The target is a bacterial translation elongation factor-like protein.

Target sequence, possibly a single domain: MKGVRIGEVTNFFGKINVAVVKLTKELKVGDSVHFLGRNTDFQQNVTSMQVEHEAISVGKAGSEVAIKTTQRVRHGDSVYLLATEE

Starting antibody Fv, its heavy (H:) and light (L:) chains each numbered sequentially: VH: QVQLVQSGAEVKKPGASVKVSCKAFGYTFTSYWMHWVRQAPGQGLEWVGWILPKDGYARYAQKFQGRVTMTRDTSISTAYMELSRLRSDDTAVYYCARGTVLEPTILDSWGQGTMVTVSS VL: DIQMTQSPSSVSASVGDRVTIACQASQYISNELNWYQQRPGKAPQLLIYKASSLQSGVPSRFSGSGSGTDFTLTINSLQPEDFATYYCQQSDSALATFGGGTKLEIK

Co-folded model of the target and the binder:
Amino acid sequence: MKGVRIGEVTNFFGKINVAVVKLTKELKVGDSVHFLGRNTDFQQNVTSMQVEHEAISVGKAGSEVAIKTTQRVRHGDSVYLLATEE
Amino acid sequence: QVQLVQSGAEVKKPGASVKVSCKAFGYTFTSYWMHWVRQAPGQGLEWVGWILPKDGYARYAQKFQGRVTMTRDTSISTAYMELSRLRSDDTAVYYCARGTVLEPTILDSWGQGTMVTVSS
Amino acid sequence: DIQMTQSPSSVSASVGDRVTIACQASQYISNELNWYQQRPGKAPQLLIYKASSLQSGVPSRFSGSGSGTDFTLTINSLQPEDFATYYCQQSDSALATFGGGTKLEIK
């Protein structure tokens, strides 16, 4: 619930549990995120991120990235970056 | 055949630093995540961190934050882990281990280990 | 952090026995659990990934089961080469954590 909005889900591949997210702010592998929408409300750690089927560690603002998800997400769901427990 | 070959054993005094290397063979070094895991004598496995060699970005376990640096040299397919301000409880075997693109924390190949001994 | 608790810490068994080793996660991790075998003096080796999938080259006497928080590694018809320490490890987070290990001793 508490976090900065950093993107929006634009697609989801249910057989492999991969969401495509259009980022408005930077996201890194190891960050924790909150997927939130009408039928979506869960948090997860970002364990895998890709662009063009290649691994990336940092997704830049303005890009679309593929993220492995723990649950189904839907087009239009918001993505919030959670504060790290440093 | 996938192989990770690590540098030799090190003996260090408290307060020193150590840099362990891990040379990769038999696969595209930049395409796979590289982890470091340590094991104190008679103890279990403890995750230290990972690096993605493609871009050099690394993440560390909180316990090691500020004391560990992971780097790589892609021209020689080699990953490095440097641990500074060594103390006696850093005595351990340090392993490198490979993770895949989609499943970065499934560690499917391991180096032989590097013993680091810290003693006065 | 996700804490991984293994039980028992050690077990003695005879060749031919069936052995089970438990691993419990401190939170829901779906099927994101891996098992490693470490023979004395050797590096760990991946045995099972995603709770139940056998790594290539692993004998079929090994199996994994479980989901959520409770997981089990089973060895059917224990062989002499199976004496080792077994570790579970969660992959639900990019910041991996291992269980404390279970030492299997052949009686």
């Amino acid at each position: 619930m508490k976090g900065v909005r950093i993107g929006e889900v634009t697609n989801f591949f249910g057989k492999i549990n991969v969401a495509v997210v259009k980022l408005t702010k930077e996201l890194k592998v190891g960050d924790s995120v909150h997927f939130l929408g009408r039928n979506t409300d869960f948090q997860q750690n970002v364990t895998s991120m890709q662009v063009e089927h290649e691994a990336i560690s940092v997704g830049k603002a303005g890009s679309e990235v593929a993220i492995k998800t723990t649950q189904r997400v839907r087009h239009g769901d918001s993505v919030y970056l959670l504060a790290t427990e440093e | 055949q996938v192989q990770l070959v690590q540098s030799g054993a090190e003996v260090k005094k408290p307060g020193a630093s150590v840099k362990v290397s891990c040379k990769a063979f038999g696969y595209t070094f930049t395409s796979y995540w590289m982890h470091w895991v340590r094991q104190a004598p008679g103890q279990g496995l403890e995750w230290v961190g990972w690096i993605l060699p493609k871009d050099g970005y690394a993440r560390y376990a909180q316990k090691f934050q500020g004391r560990v640096t992971m780097t790589r040299d892609t021209s020689i397919s080699t990953a490095y882990m440097e641990l500074s301000r060594l103390r006696s409880d850093d005595t351990a075997v340090y392993y490198c281990a490979r993770g895949t693109v989609l499943e970065p924390t499934i560690l499917d190949s391991w180096g032989q280990g590097t013993m680091v001994t810290v003693s006065s | 952090d996700i804490q991984m608790t293994q039980s028992p810490s050690s077990v003695s068994a005879s060749v031919g026995d069936r052995v089970t080793i438990a691993c419990q996660a401190s939170q829901y991790i779906s099927n994101e659990l891996n098992w490693y075998q470490q023979r004395p003096g050797k590096a760990p080796q991946l045995l099972i990934y995603k709770a139940s999938s056998l790594q290539s080259g692993v004998p079929s006497r090994f199996s994994g089961s479980g989901s959520g928080t409770d997981f089990t590694l089973t060895i059917n018809s224990l062989q002499p080469e199976d004496f080792a320490t077994y570790y579970c490890q969660q992959s639900d987070s990019a910041l991996a954590t291992f269980g404390g290990g279970t030492k299997l001793e052949i009686k």

Nothing here has been measured: all structures and outcomes are computational predictions.

## Candidate 1: H:W33Y

What does H:W33Y do to the interaction with the target?

Result: It loosens the predicted interaction. In the starting design, H:Trp33 in CDR-H1 rests against target Val29 and Ser57. With tyrosine, the binder cannot be placed reliably, so poorer coverage by the smaller ring is only a possible explanation. The starting design remains the parent sequence, the best so far and the base for the next mutation.

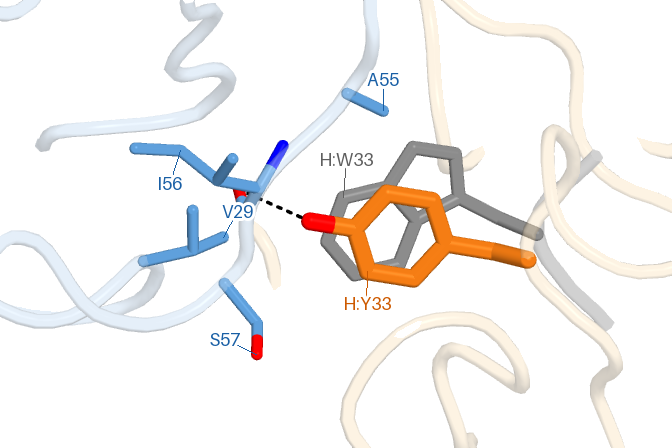
H:W33Y beside target Val29 and Ser57, with the old side chain in gray, the new one in orange and target residues in blue. These views use one predicted model apiece and draw its polar contacts as dashes; the text goes by what most predictions agree on, which may be fewer bonds.

## Candidate 2: H:K54Y

Does binding survive H:K54Y intact?

Result: No, it is predicted to weaken. H:Lys54 in CDR-H2 forms a salt bridge with target Glu54, which neutral tyrosine cannot reproduce. That loss is a plausible cause, although the variant's own contacts are uncertain. The lysine stays.

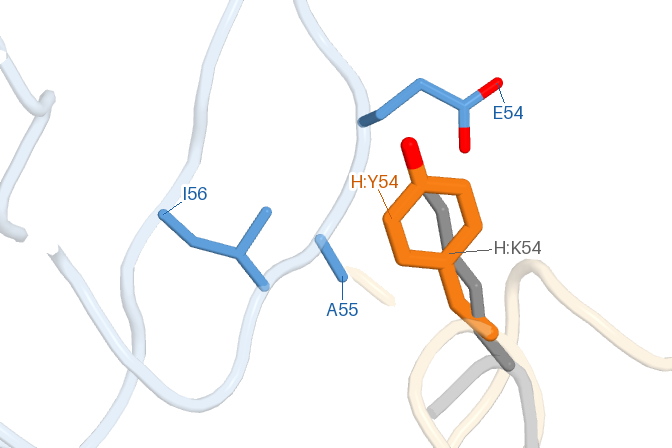
H:K54Y near target Glu54, Ala55 and Ile56.

## Candidate 3: H:L52T + L:D92Y

If we introduce H:L52T + L:D92Y, should we expect the binder to improve?

Result: Yes, improvement is expected. H:Leu52 in CDR-H2 lies across target Ala55, Ile56 and Ser57. The smaller, polar threonine touches only Ser57, but adds a hydrogen bond to it. In CDR-L3, L:Asp92 grazes target Asn45, Thr47 and Thr70, whereas tyrosine just brushes Thr47.

Other contacts shift too. H:Ser31 now sits against target Glu54, hydrogen-bonds to it and makes a backbone-to-backbone hydrogen bond with Ala55. Meanwhile, H:Trp33 leaves target Ser57, H:Arg59 leaves Gly30, and H:Val101 loses its backbone hydrogen bond to Ser48. Neither mutation can take the credit alone, and both enter the parent sequence.

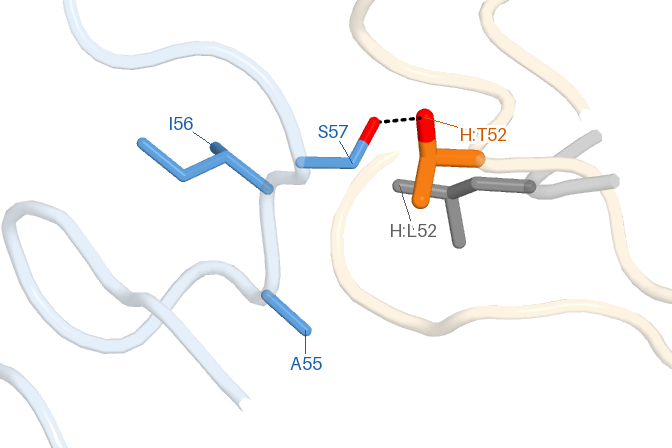
H:L52T alongside target Ala55, Ile56 and Ser57.

## Candidate 4: H:S31D + H:P104S

Does H:S31D + H:P104S give the target a stronger partner than the parent sequence?

Result: No, a far weaker one is predicted, with no dependable bound arrangement. Aspartate puts a negative charge where H:Ser31, in CDR-H1, hydrogen-bonds to the negative target Glu54. In CDR-H3, serine replaces a rigid proline that leans on target Ser48. Repulsion or a floppier loop could be responsible, and neither mutation is kept.

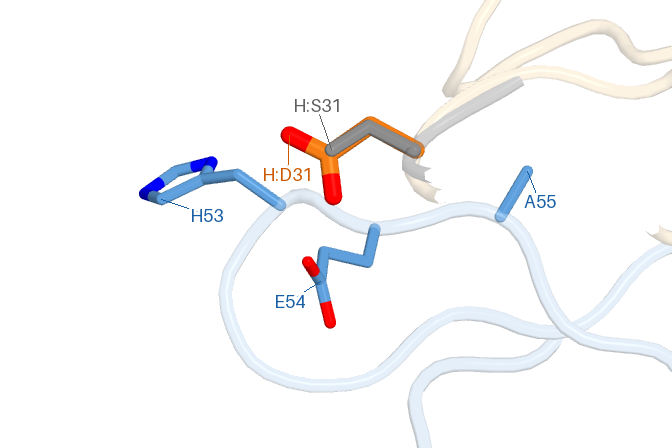
H:S31D overlaid on the parent's pose, near target His53, Glu54 and Ala55.

## Candidate 5: H:S31N + H:L102T

Does H:S31N + H:L102T raise, lower or preserve binding?

Result: It sharply lowers predicted binding, and the pair is dropped. Asparagine may not reproduce the fit of H:Ser31 against target Glu54 and Ala55. In CDR-H3, H:Leu102 makes a hydrophobic contact with target Ile16, for which threonine is shorter and more polar. The new geometry is unresolved, and this candidate cannot separate the two effects.

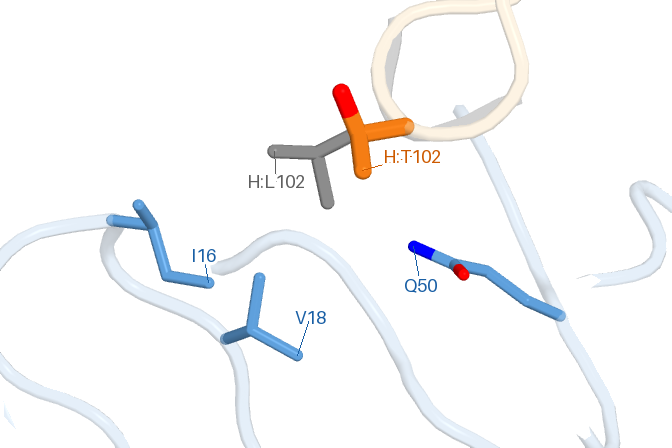
H:L102T overlaid on the parent's pose, with target Ile16, Val18 and Gln50.

## Candidate 6: H:Y57F

Does H:Y57F make the binder stick better to the target?

Result: No, it makes modelled binding much worse. H:Tyr57 in CDR-H2 lies against target Ser57 and Val58. Phenylalanine removes only the hydroxyl, yet the binder's position becomes uncertain. That hydroxyl makes no evident hydrogen bond to the target, so the contacts do not explain the drop. Tyrosine stays.

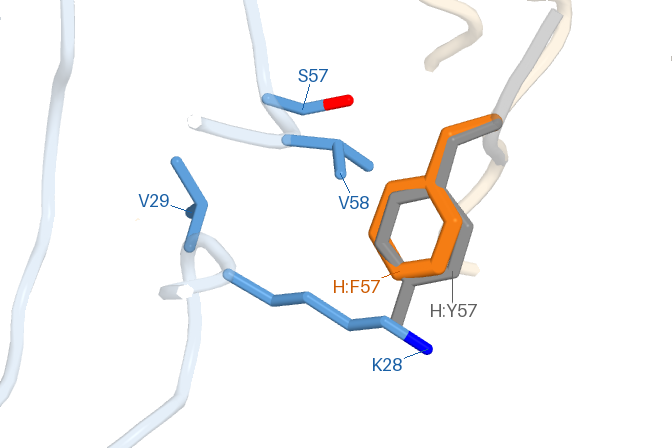
H:Y57F overlaid on the parent's pose, near target Lys28, Ser57 and Val58.

## Candidate 7: L:Y92L

What does L:Y92L do to the interaction?

Result: It greatly loosens the computed interaction, leaving no trustworthy complex. L:Tyr92 only skims target Thr47, so direct contact hardly accounts for this. The aromatic ring might support the binder's own loops in a way leucine cannot. The parent sequence keeps it.

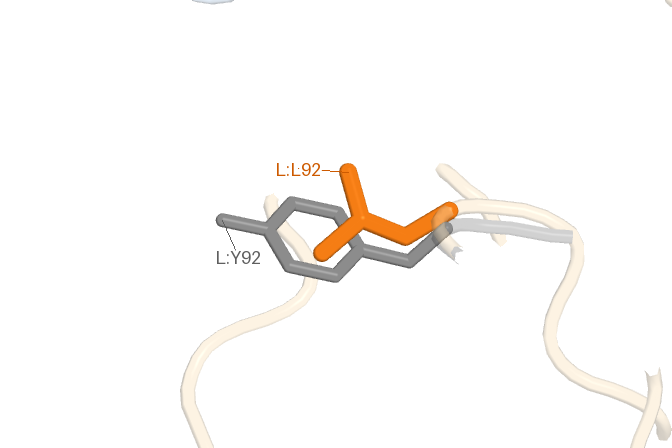
L:Y92L, with no target residue near enough to be drawn.

## Candidate 8: H:S31N

Does binding survive H:S31N on its own?

Result: No, it is predicted to weaken severely, and serine stays. This mutation is enough to produce a decline like that of candidate 5, which leaves the effect of H:L102T unknown. The asparagine's contacts cannot be read, but in this parent the fit against target Glu54 and Ala55 seems to favor serine's small hydroxyl over a larger amide.

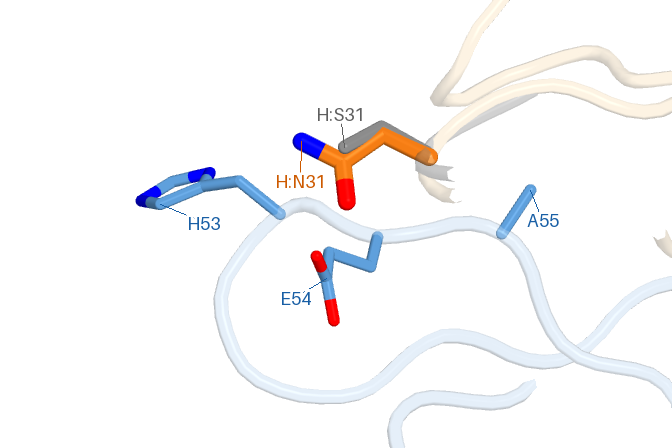
H:S31N overlaid on the parent's pose, beside target His53, Glu54 and Ala55.

## Candidate 9: H:E103T + L:E32N

Should we expect H:E103T + L:E32N to improve the binder?

Result: No, expect a steep decline. H:Glu103 in CDR-H3 and L:Glu32 in CDR-L1 each form a salt bridge with target Lys68, and H:Glu103 also lies against it. With both neutralized, no clear binding mode emerges. Negative charge around Lys68 probably matters, though the share of each glutamate is unknown. Both are retained.

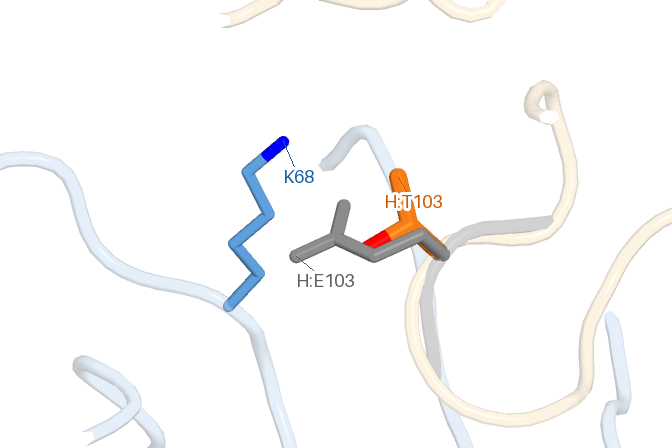
H:E103T overlaid on the parent's pose, next to target Lys68.

## Candidate 10: H:S31V + H:T52K

Does H:S31V + H:T52K give the target a stronger partner?

Result: No, the prediction is a much weaker one, of uncertain placement. Valine lacks the hydroxyl that H:Ser31 offers target Glu54. Lysine puts a charge where H:Thr52 hydrogen-bonds to target Ser57, beside the nonpolar Ala55 and Ile56. Either change could be costly, and the parent sequence takes neither.

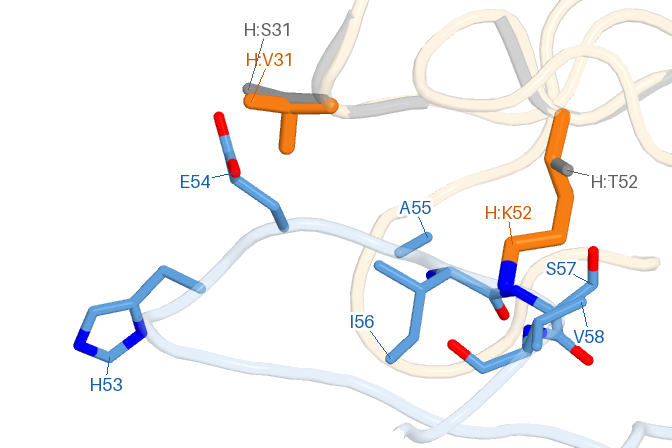
H:S31V + H:T52K overlaid on the parent's pose, along target His53 through Val58.

## Candidate 11: H:Y57Q

Does H:Y57Q raise, lower or preserve binding?

Result: It lowers computed binding by a wide margin and is discarded. Glutamine offers a flexible polar group in place of the ring that meets target Ser57 and Val58. Its contacts cannot be assigned, but hydrogen-bonding ability alone appears insufficient to replace tyrosine in this parent.

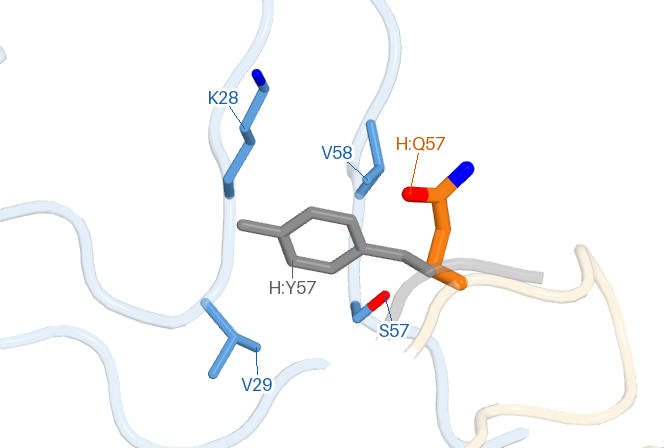
H:Y57Q with target Lys28, Val29, Ser57 and Val58.

## Candidate 12: H:Y57A

Does H:Y57A help the binder stick to the target?

Result: No, predicted binding is far worse, and the binder finds no settled position. Alanine removes most of the side chain that touches target Ser57 and Val58. Aromatic, polar and small replacements all fare badly, suggesting that this particular parent sequence is sensitive to changes here. It goes forward unaltered.

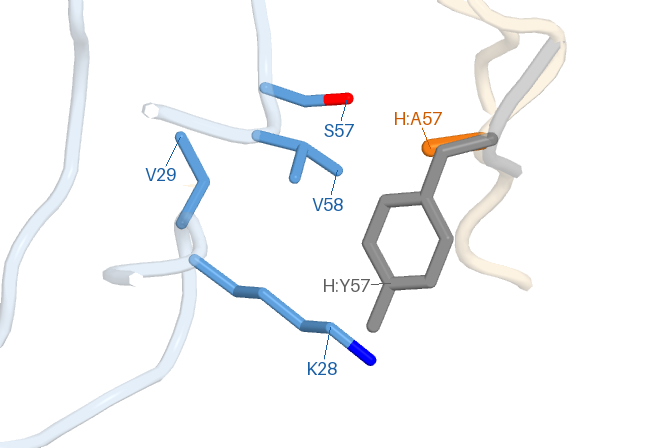
H:Y57A overlaid on the parent's pose, near target Lys28, Ser57 and Val58.

## Candidate 13: H:T52F

What does H:T52F do to the interaction?

Result: It tightens the modelled interaction and joins the parent sequence. Phenylalanine gives up threonine's hydrogen bond to target Ser57 but spreads across Ala55, Ile56 and Ser57, as the original leucine does. H:Trp33 regains target Ser57, and H:Arg59 returns to target Gly30, also hydrogen-bonding to its backbone.

H:Ser31 loses its contacts with target Glu54 and Ala55, so those are evidently dispensable in this arrangement. A broad nonpolar face over this stretch seems to be worth more than the hydrogen bonds surrendered.

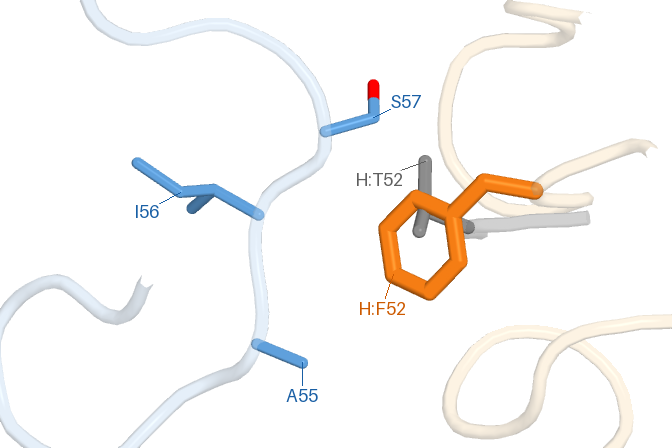
H:T52F alongside target Ala55, Ile56 and Ser57.

## Candidate 14: H:T105M

Does binding come through H:T105M intact?

Result: Yes, and it is predicted to improve. H:Thr105 in CDR-H3 has no consistent contact with the target, while the longer methionine just reaches target Thr47. Extra nonpolar surface may help, though so light a touch is an incomplete explanation. The mutation is carried forward.

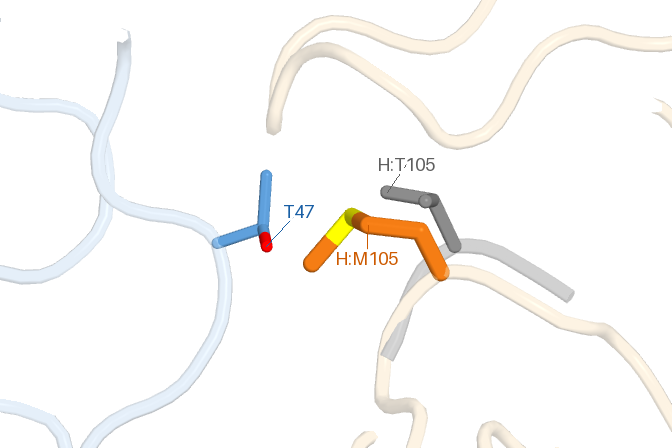
H:T105M near target Thr47.

## Candidate 15: H:Y57P

If we introduce H:Y57P, should we expect an improvement?

Result: No, expect no meaningful change. H:Tyr57 now rests on target Lys28, Ser57 and Val58. Proline keeps only a glancing contact with Ser57, and L:Ala94 also loses touch with target Thr47. The contacts do not explain this tolerance. Perhaps H:Phe52 and H:Met105 make the interface less reliant on tyrosine, or proline suits the loop's shape. With nothing gained, the parent sequence stands.

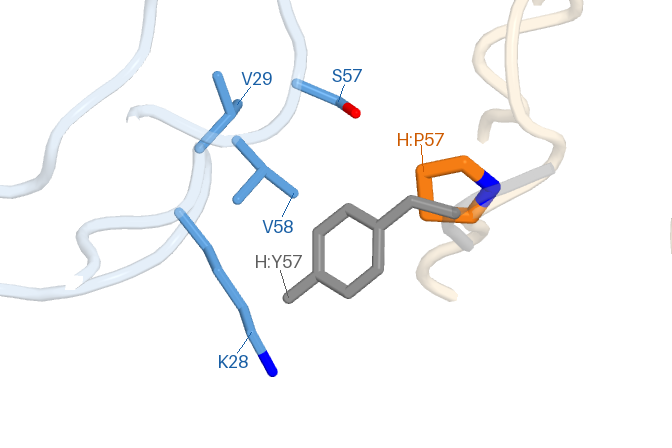
H:Y57P with target Lys28, Val29, Ser57 and Val58.

## Candidate 16: H:Y57E

Does H:Y57E give the target a stronger partner than the parent sequence?

Result: No, a weaker one is predicted. Glutamate still touches target Ser57 and Val58 and even forms a salt bridge with Lys28. An exposed ion pair may not repay the cost of stripping water from the charges, but the contacts alone do not reveal the cause. The mutation is set aside.

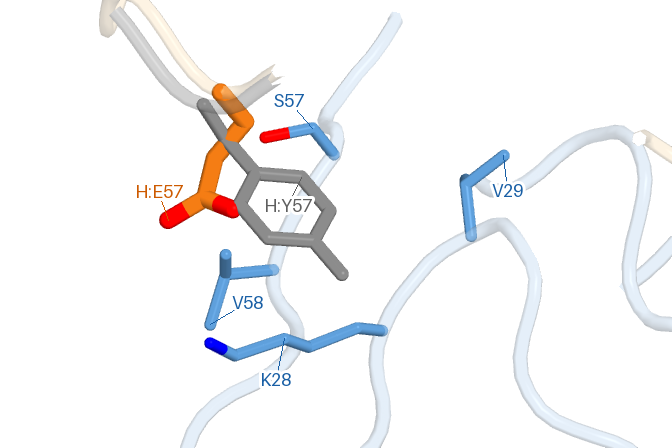
H:Y57E near target Lys28, Ser57 and Val58.

## Candidate 17: H:W33Y

On the current parent sequence, does H:W33Y raise, lower or preserve binding?

Result: It raises predicted binding and is kept. Tyrosine preserves tryptophan's contacts with target Val29 and Ser57 and adds a hydrogen bond to the backbone of Ile56, a likely source of the gain. The same mutation is a setback in candidate 1, so its value depends on the rest of the binder. H:Phe52, which touches the same stretch of target, may help position it, but L:Tyr92 and H:Met105 also differ from the start.

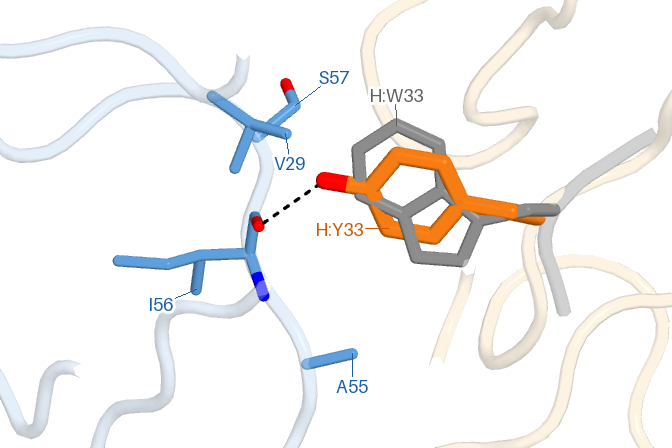
H:W33Y beside target Val29, Ile56 and Ser57.

## What this target wants

The best design is candidate 17, which carries H:W33Y + H:L52F + H:T105M + L:D92Y relative to the start. It is predicted to bind far better than the starting design, through a confidently modelled interface.

Final sequence: VH: QVQLVQSGAEVKKPGASVKVSCKAFGYTFTSYYMHWVRQAPGQGLEWVGWIFPKDGYARYAQKFQGRVTMTRDTSISTAYMELSRLRSDDTAVYYCARGTVLEPMILDSWGQGTMVTVSS VL: DIQMTQSPSSVSASVGDRVTIACQASQYISNELNWYQQRPGKAPQLLIYKASSLQSGVPSRFSGSGSGTDFTLTINSLQPEDFATYYCQQSYSALATFGGGTKLEIK

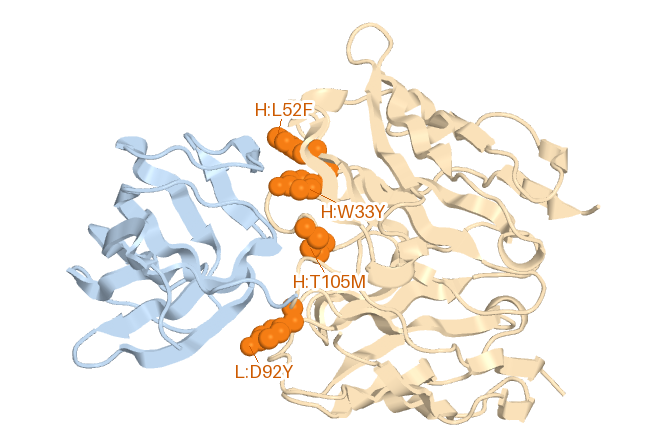
The whole final complex, with the target in pale blue, the binder in pale orange and side chains that differ from the start as orange spheres.

The predictions favor aromatic cover over target Val29 and Ala55 through Ser57: phenylalanine at H:52 and, with the other retained mutations present, a tyrosine at H:33 that reaches the target backbone. They also favor methionine at H:105 and tyrosine at L:92, which in the final complex rest on target Thr47 and Thr70, respectively.

Around these, the predictions favor keeping complementary charges, with H:Lys54 facing target Glu54 and the pair H:Glu103 and L:Glu32 facing target Lys68. Other contacts persist without being tested: H:Trp50 against target Val29, the H:Asp55 hydrogen bond to Ser57 and the H:Arg59 salt bridge to Asp31. The backbones of H:Leu102 and L:Ala94 also hydrogen-bond to target Ser48 and Asn45.

The changes to avoid, by these predictions, are neutralizing the partners of target Glu54 or Lys68, leucine at L:92, and asparagine at H:31, at least while that position engages Glu54. Tyrosine is the safest choice at H:57, where only proline matches it and a new salt bridge brings no benefit. Each preference belongs to the parent sequence in which it appears, so a rejected mutation can deserve another look once the binder has changed.